Client: How does a binder grip a helical surface where oily side chains sit among acidic ones? Covering the first kind risks burying the second away from water. The target is the CRISPR-associated endoribonuclease Cas2 from an unclassified Cenarchaeum.

Target sequence: MRNRYIVCYDVADPKRLHKTYKKMNGYGDPVQYSVFQCELSDMELLYMQDDLNGILNLQEDRVLIVNTGPSGNDISKHISTIGAPLKSRGDSAIII

Starting nanobody: QVQLVESGGGLVQAGGSLKVSCAASGRTDEIKAMAWFRQAPGKEREFVSGIVGGFPTIYADSVKGRFTISRDNTKNTVSLQMDSLKPEDTAVYYCAARVRGSGGGDDESEFDYWGQGTQVTVSS

In silico complex, binder last:
């Protein structure tokens, strides 16, 4: 079973920030700067956490991981956006 | 090399509790993630719970609220406290470990080391 996660990070160091961005592209799609949506099984979530643990400085950096439930759930009624549509930055729509 | 040895399995009545433990030895300084899996007769091995330092523990839906994973870094031991046991929890329980830097060609990551398993039997 796979869940959809919204992953937000705040990374203080530019080198770690770049590494975090690269790593997160292996797990999901960018929603906006430092925010990703990921569809992950429990094992893939553990792998992502392990990989981030190898990059982050847990004294200076933070990651917020929001489990939005099974990947098939429609959560769009709980999501609002303001400003430029994310589709203008790529060919994938945000699946919130 | 890393060696993993499970212990603490046994026979328990439904509704009871049991704690299984996994001791790691060898080059344990590279272990980052540890997990429990289980395999019942005639079924595929399934993920039960996992832990990586500084991050929230992960549980399969079937065990949430009943099982608790913990890790003692000073002893390189991971444990699984199993409460409110059901006959469906009967299985061989395996400890597994993933090392940092595994998948050095961006391979799909898998657990690198596995224990021999410990039998847990829950009778009705």
């Amino acid at each position: 079973m796979r869940n959809r996660y919204i992953v937000c990070y705040d990374v203080a160091d530019p080198k770690r920030l770049h590494k975090t961005y690269k790593k997160m592209n292996g797990y999901g799609d960018p929603v906006q700067y430092s925010v990703f949506q990921c569809e992950l099984s429990d094992m893939e979530l553990l792998y992502m956490q392990d990989d981030l643990n190898g990059i982050l400085n847990l004294q200076e950096d933070r990651v917020l991981i929001v489990n939005t439930g099974p990947s098939g759930n429609d959560i769009s009624k709980h999501i609002s956006t303001i400003g430029a549509p994310l589709k203008s930055r790529g060919d994938s729509a945000i699946i919130i | 090399q890393v060696q993993l040895v499970e212990s603490g399995g046994g026979l328990v009545q439904a509704g009871g509790s049991l704690k299984v433990s996994c001791a790691a030895s060898g080059r344990t300084d590279e272990i980052k993630a540890m997990a429990w899996f289980r395999q019942a007769p005639g079924k595929e091995r399934e993920f039960v719970s996992g832990i990586v330092g500084g991050f929230p523990t992960i549980y399969a839906d079937s065990v949430k609220g009943r099982f608790t994973i913990s890790r003692d870094n000073t002893k390189n031991t991971v444990s699984l406290q199993m409460d409110s046991l059901k006959p469906e929890d009967t299985a061989v329980y395996y400890c597994a470990a993933r090392v940092r830097g595994s998948g050095g060609g961006d391979d799909e990551s898998e657990f690198d080391y596995w224990g021999q398993g410990t039998q847990v039997t829950v009778s009705s």

Consultant: Every structure and outcome here is computed, not measured. Numbering runs sequentially along each chain, without an antibody scheme. Each variant is compared with the incumbent, the best design so far. The starting nanobody has no reliable pose, so its residues have no known partners.

Client: Would K32H/G54F/P56Y, in the binder's CDR1 and CDR2 loops, make a stronger or weaker candidate?

Consultant: Weaker, the prediction suggests. The added rings yield no dependable pose, so contacts cannot explain it.

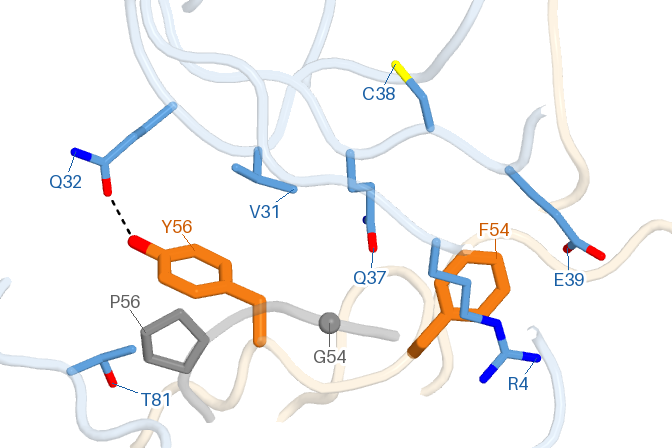
P56Y and G54F near target Gln32, Gln37 and Glu39, with the old binder laid onto the new pose, old side chains gray, new ones orange and target residues blue. Here and below, any dashes link polar atoms that lie close in one sampled model; the text counts only contacts that most of the models share.

Client: Is binding lower or higher after I58T/S109D/E110G, spanning CDR2 and CDR3?

Consultant: Predicted lower. Placement stays uncertain, and no single swap can be blamed.

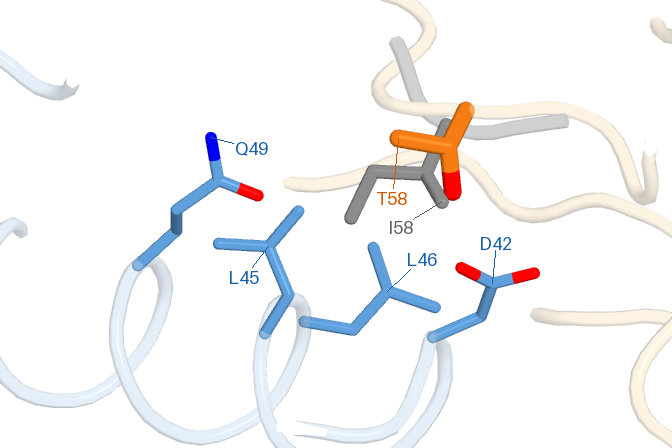
I58T with target Asp42, Leu45, Leu46 and Gln49.

Client: Gain, loss or no change from A33G/R98N/F111T, in CDR1 and CDR3?

Consultant: A computed loss. All three side chains shrink, and no trustworthy interface emerges.

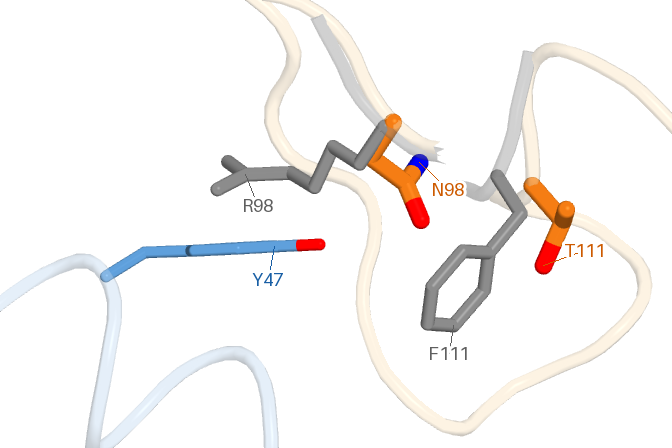
R98N and F111T near target Tyr47, with the old binder laid onto the new pose.

Client: Is A33P/G53D, in CDR1 and CDR2, stronger or weaker?

Consultant: Neither; it is predicted to be about equivalent. Binder Pro33 rests against target Leu46 and Asp50, and binder Asp53 grazes target Asn53, but the incumbent stays.

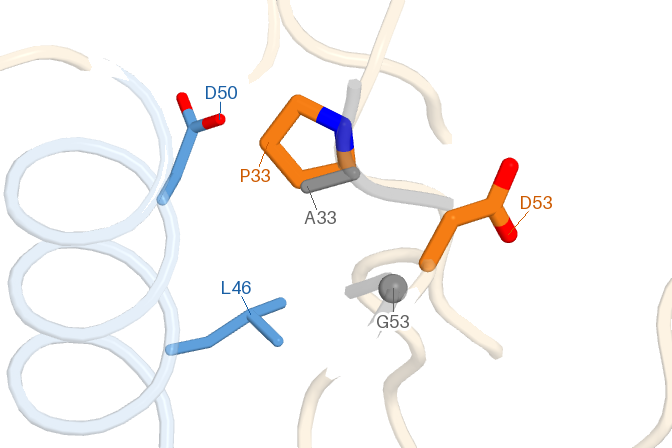
A33P and G53D with target Leu46 and Asp50.

Client: Lower or higher binding after G53Y/I58L, both in CDR2?

Consultant: Lower in the model, with no settled pose to say why.

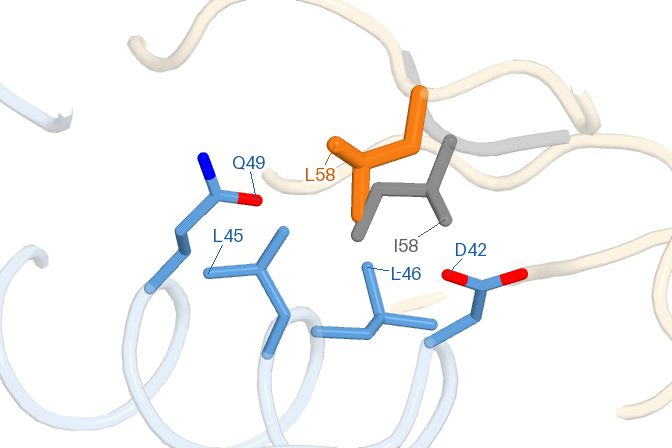
I58L with target Asp42, Leu45, Leu46 and Gln49.

Client: Gain or loss from F55M/F111Y, in CDR2 and CDR3?

Consultant: A predicted loss. Neither new side chain finds a dependable partner.

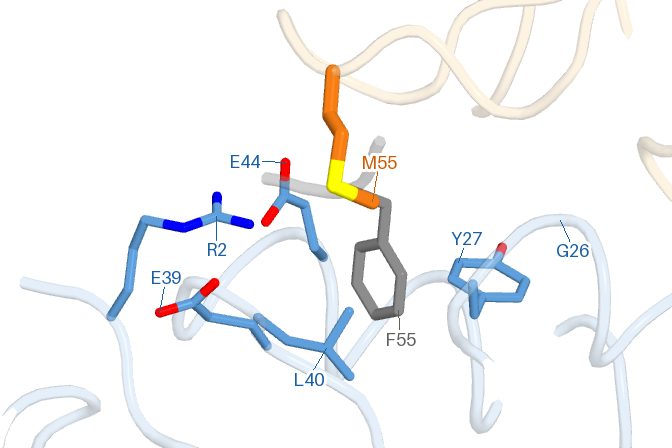
F55M near target Tyr27, Leu40 and Glu44, with the old binder laid onto the new pose.

Client: Would F55Y/R98W/S109I, in those same loops, be stronger or weaker?

Consultant: Weaker, by prediction. The extra hydrophobic bulk leaves the pose unresolved.

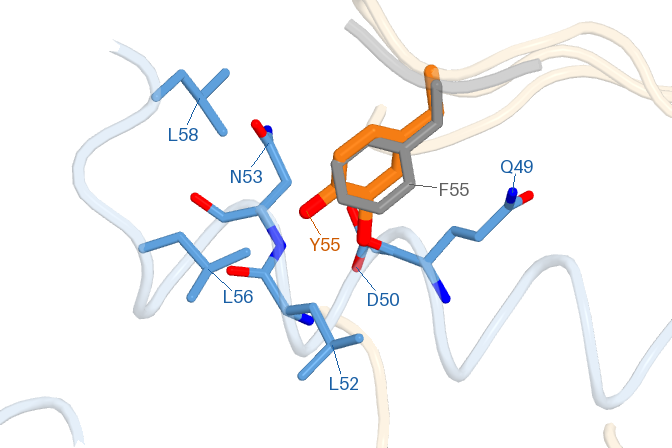
F55Y with target Gln49, Leu52, Asn53 and Leu58.

Client: Is binding lower or higher after M34V/F111L, in CDR1 and CDR3?

Consultant: Predicted far higher, making this the incumbent. A credible pose appears: binder Leu111 lies against target Met43 and Tyr47, and its backbone hydrogen-bonds to that tyrosine. Binder Val34 only brushes target Leu46. Leucine may fit where a rigid ring does not, though valine could also help by reshaping the loop's support.

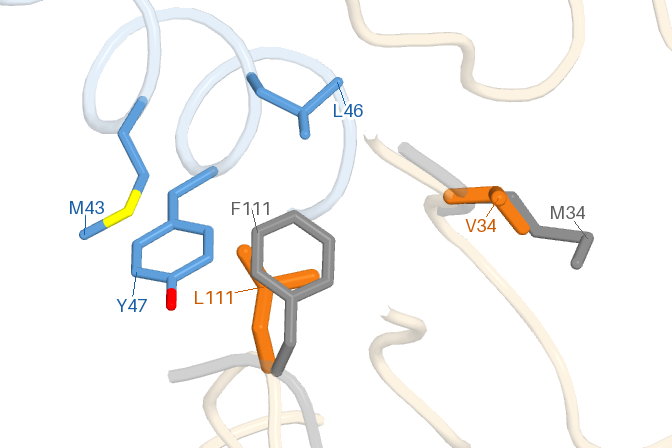
F111L and M34V with target Met43, Leu46 and Tyr47.

Client: Next is F55M/R98M/E110G. Binder Phe55 contacts target Gln49, Leu52, Asn53 and Leu58. Binder Arg98 forms salt bridges with target Asp50 and Asp51, leans on Tyr47 and hydrogen-bonds to its backbone. Binder Glu110 grazes that tyrosine. Gain or loss?

Consultant: A predicted gain, and all three carry forward. Binder Met55 keeps those partners except target Leu58, and binder Met98 packs against target Tyr47 and Asp50 without the salt bridges. The backbone bond to target Tyr47 passes from binder Leu111 to Gly110. Binder Ser102 also reaches the tyrosine, Gly53 bonds to target Asn53, and binder Asp106 pairs with target Arg2. Close packing may outweigh the lost charge pairs, but the credit cannot be divided.

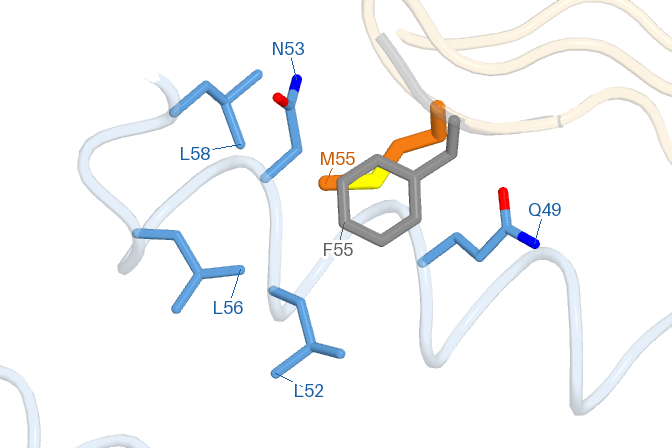
F55M with target Gln49, Leu52, Asn53 and Leu58.

Client: Binder Ile58 covers target Asp42, Leu45, Leu46 and Gln49, while binder Tyr59 skims that aspartate. Is I58K/Y59W stronger or weaker?

Consultant: Much weaker in the prediction, with no reliable pose left. Lysine's charge probably suits the target's leucines poorly, though tryptophan may contribute.

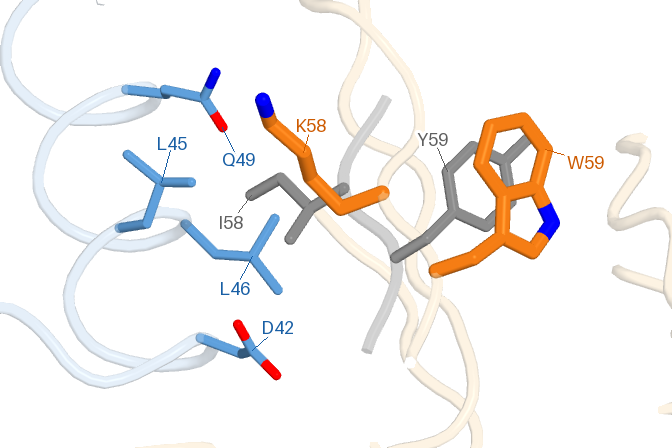
I58K and Y59W with target Asp42, Leu45, Leu46 and Gln49.

Client: Binder Gly50, in CDR2, just reaches target Leu46, and binder Gly110 makes that backbone bond. Lower or higher after G50R/G110A?

Consultant: Predicted far lower, and the pose becomes uncertain. Arginine may crowd target Leu46, or alanine may restrict a backbone shape that glycine allows.

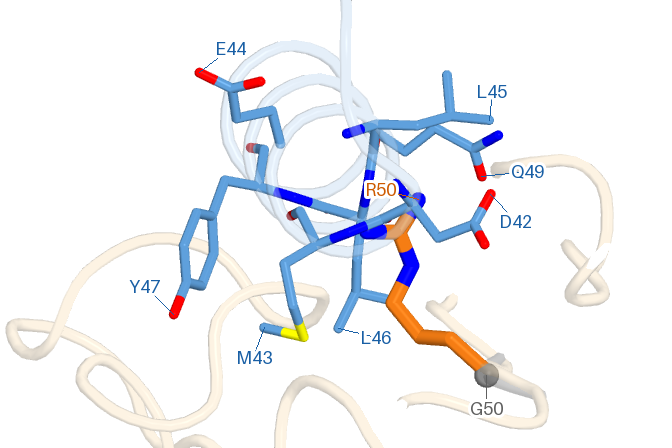
G50R near target Asp42, Met43 and Leu46, with the variant laid onto the earlier pose.

Client: Gain or loss from Y59D/G101L? Binder Tyr59 and Gly101 lightly touch target Asp42 and Asp50, respectively.

Consultant: A large computed loss. Binder Asp59 has no steady partner, and binder Leu101 presses on target Asp51. Adding acid near one aspartate and grease against another could both cost, even though binder Asp106 no longer sits close to target Glu44's like charge.

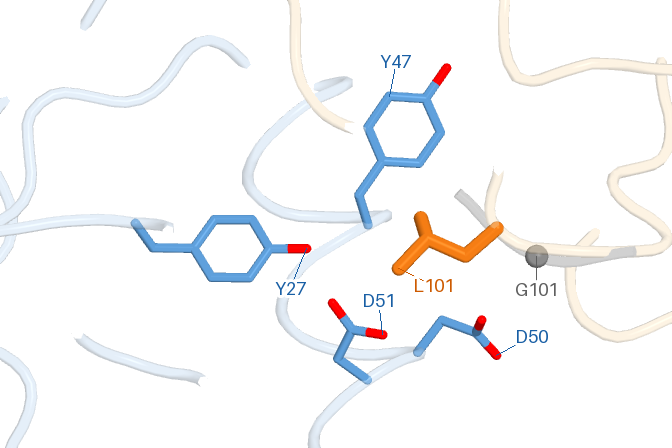
G101L with target Tyr27, Tyr47, Asp50 and Asp51.

Client: Binder Met55 meets target Gln49, Leu52 and Asn53. Binder Asp106 pairs with target Arg2 but lies against Glu44. Is M55F/D106N stronger or weaker?

Consultant: Weaker, the model suggests. Binder Phe55 regains target Leu58 and binder Pro56 bonds to target Gln49, but binder Gly53 loses its hydrogen bond. Binder Asn106 still touches target Glu44, shedding both the repulsion and the salt bridge. Lost polar contacts may outweigh the gains.

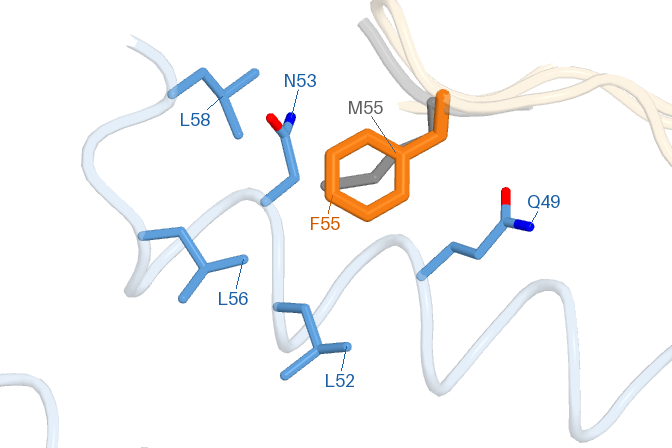
M55F with target Gln49, Leu52, Asn53 and Leu58.

Client: Binder Gly50 and Ser109 only skim target Leu46 and Tyr47, respectively. Lower or higher after G50L/S109Y?

Consultant: Far lower by prediction, without a dependable pose. Both variants enlarging binder Gly50 fare badly, suggesting little room there, though each carries a second swap.

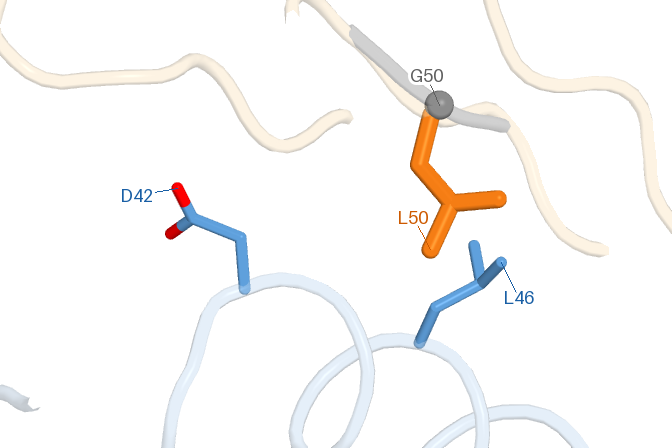
G50L near target Asp42 and Leu46, with the variant laid onto the earlier pose.

Client: Binder Ala33 rests on target Leu46, and binder Asp107's backbone bonds to target Tyr47. Gain or loss from A33G/D107S?

Consultant: A predicted loss. Neither replacement keeps steady contact. Binder Lys32 gains a salt bridge to target Asp50, but binder Gly53's bond, Ser102's packing and Asp106's salt bridge disappear. The loops may be looser.

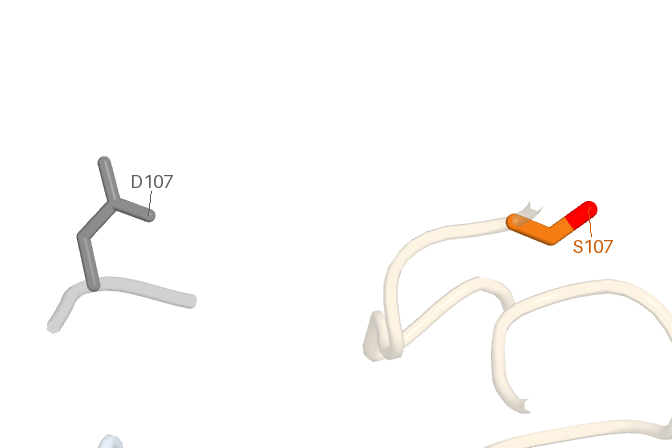
D107S, with the old binder laid onto the new pose and no target residue close enough to draw.

Client: Binder Pro56 grazes target Gln49, and binder Ser102 lies against target Tyr47. Is P56N/S102F stronger or weaker?

Consultant: Predicted weaker. Binder Phe102 keeps the same partner, and Asn56 only brushes target Gln49 and Asn53. Binder Met55 loses both of those residues, and binder Gly53 loses its bond, so proline may be holding CDR2 in shape.

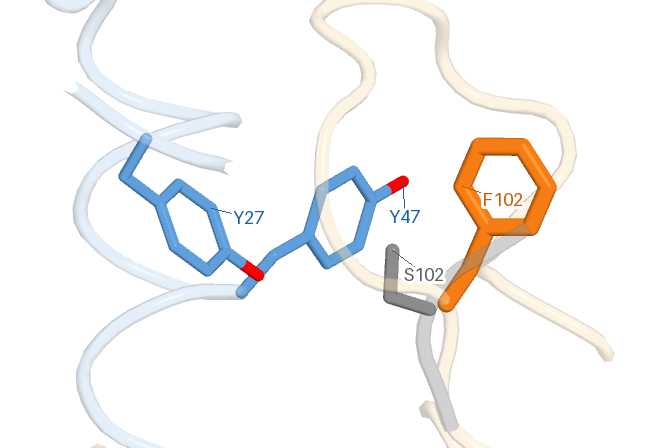
S102F with target Tyr27 and Tyr47.

Client: With binder Ala33 on target Leu46 and binder Pro56 beside target Gln49, is binding lower or higher after A33W/P56S?

Consultant: Much lower in the model, with no settled pose. Tryptophan may overfill alanine's space, and losing proline could compound that.

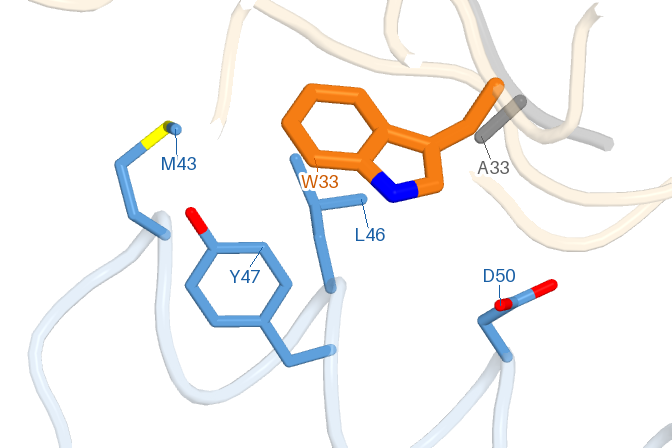
A33W with target Met43, Leu46, Tyr47 and Asp50.

Client: In CDR2, Val52 contacts target Leu46, Gln49, Asp50 and Asn53, while binder Gly54 skims target Leu58. Gain or loss from V52L/G54M?

Consultant: A predicted gain, giving a new incumbent. Binder Leu52 keeps those partners except target Gln49, which now bonds to binder Pro56's backbone. Binder Met54 still only skims target Leu58. Binder Lys32 forms a salt bridge with target Asp50, while binder Gly53's bond and Asp106's salt bridge go. The loop may sit better, but the contacts offer no clear explanation.

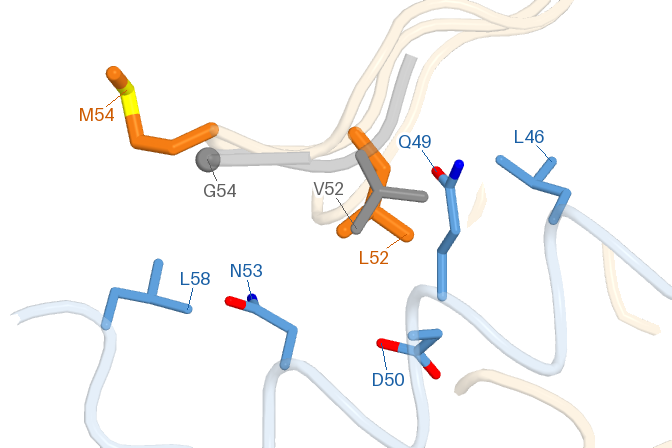
V52L and G54M with target Leu46, Gln49, Asp50, Asn53 and Leu58.

Client: Binder Met98 spans target Leu46, Tyr47 and Asp50, and binder Leu111 sits on target Met43. Is M98R/L111M stronger or weaker?

Consultant: Far weaker, by prediction, and the pose is no longer reliable. Binder Arg98 is compatible with a pose in an earlier incumbent, so the cause may be losing leucine's branched shape, or arginine fitting the changed loops poorly.

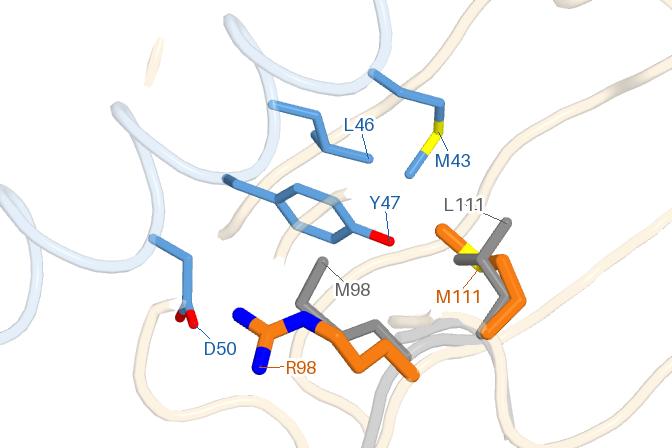
M98R and L111M near target Met43, Leu46, Tyr47 and Asp50, with the variant laid onto the earlier pose.

Client: Which design comes out best?

Consultant: The one carrying M34V/V52L/G54M/F55M/R98M/E110G/F111L, predicted to bind far better than the start, with a confidently modelled interface.

Final sequence: QVQLVESGGGLVQAGGSLKVSCAASGRTDEIKAVAWFRQAPGKEREFVSGILGMMPTIYADSVKGRFTISRDNTKNTVSLQMDSLKPEDTAVYYCAAMVRGSGGGDDESGLDYWGQGTQVTVSS

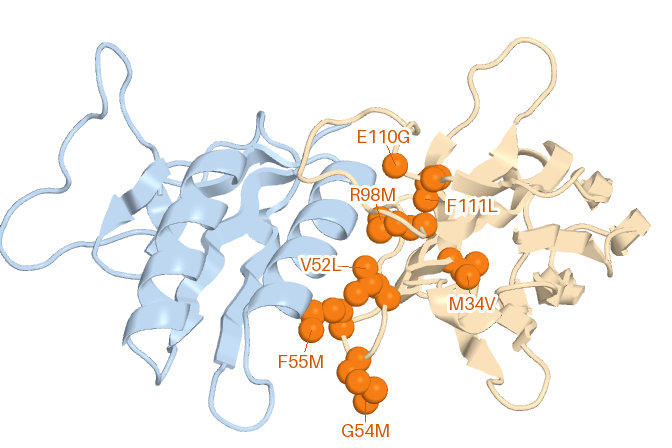
The whole final complex, with the target pale blue, the binder pale orange and side chains differing from the start as orange spheres.

Client: So what does this target want?

Consultant: The predictions favor medium-sized hydrophobic side chains along its helix: binder Leu52, Ile58 and Met98 around target Leu46, binder Met55 toward target Gln49, Asn53 and Leu58, and binder Leu111 on target Met43, joined by framework Phe37 and Phe47.

Polar contacts complete the fit. Binder Lys32 pairs with target Asp50, and framework Asp61 hydrogen-bonds to target Asn3. The binder's backbone bonds to target Tyr47 through Asp107 and Gly110, and to target Gln49 through Pro56.

Since every swap comes in company, the cautions are inferences. The predictions favor keeping the binder's Gly50, Ala33 and Pro56, and avoiding charge at its position 58, acid at 59 and grease at 101.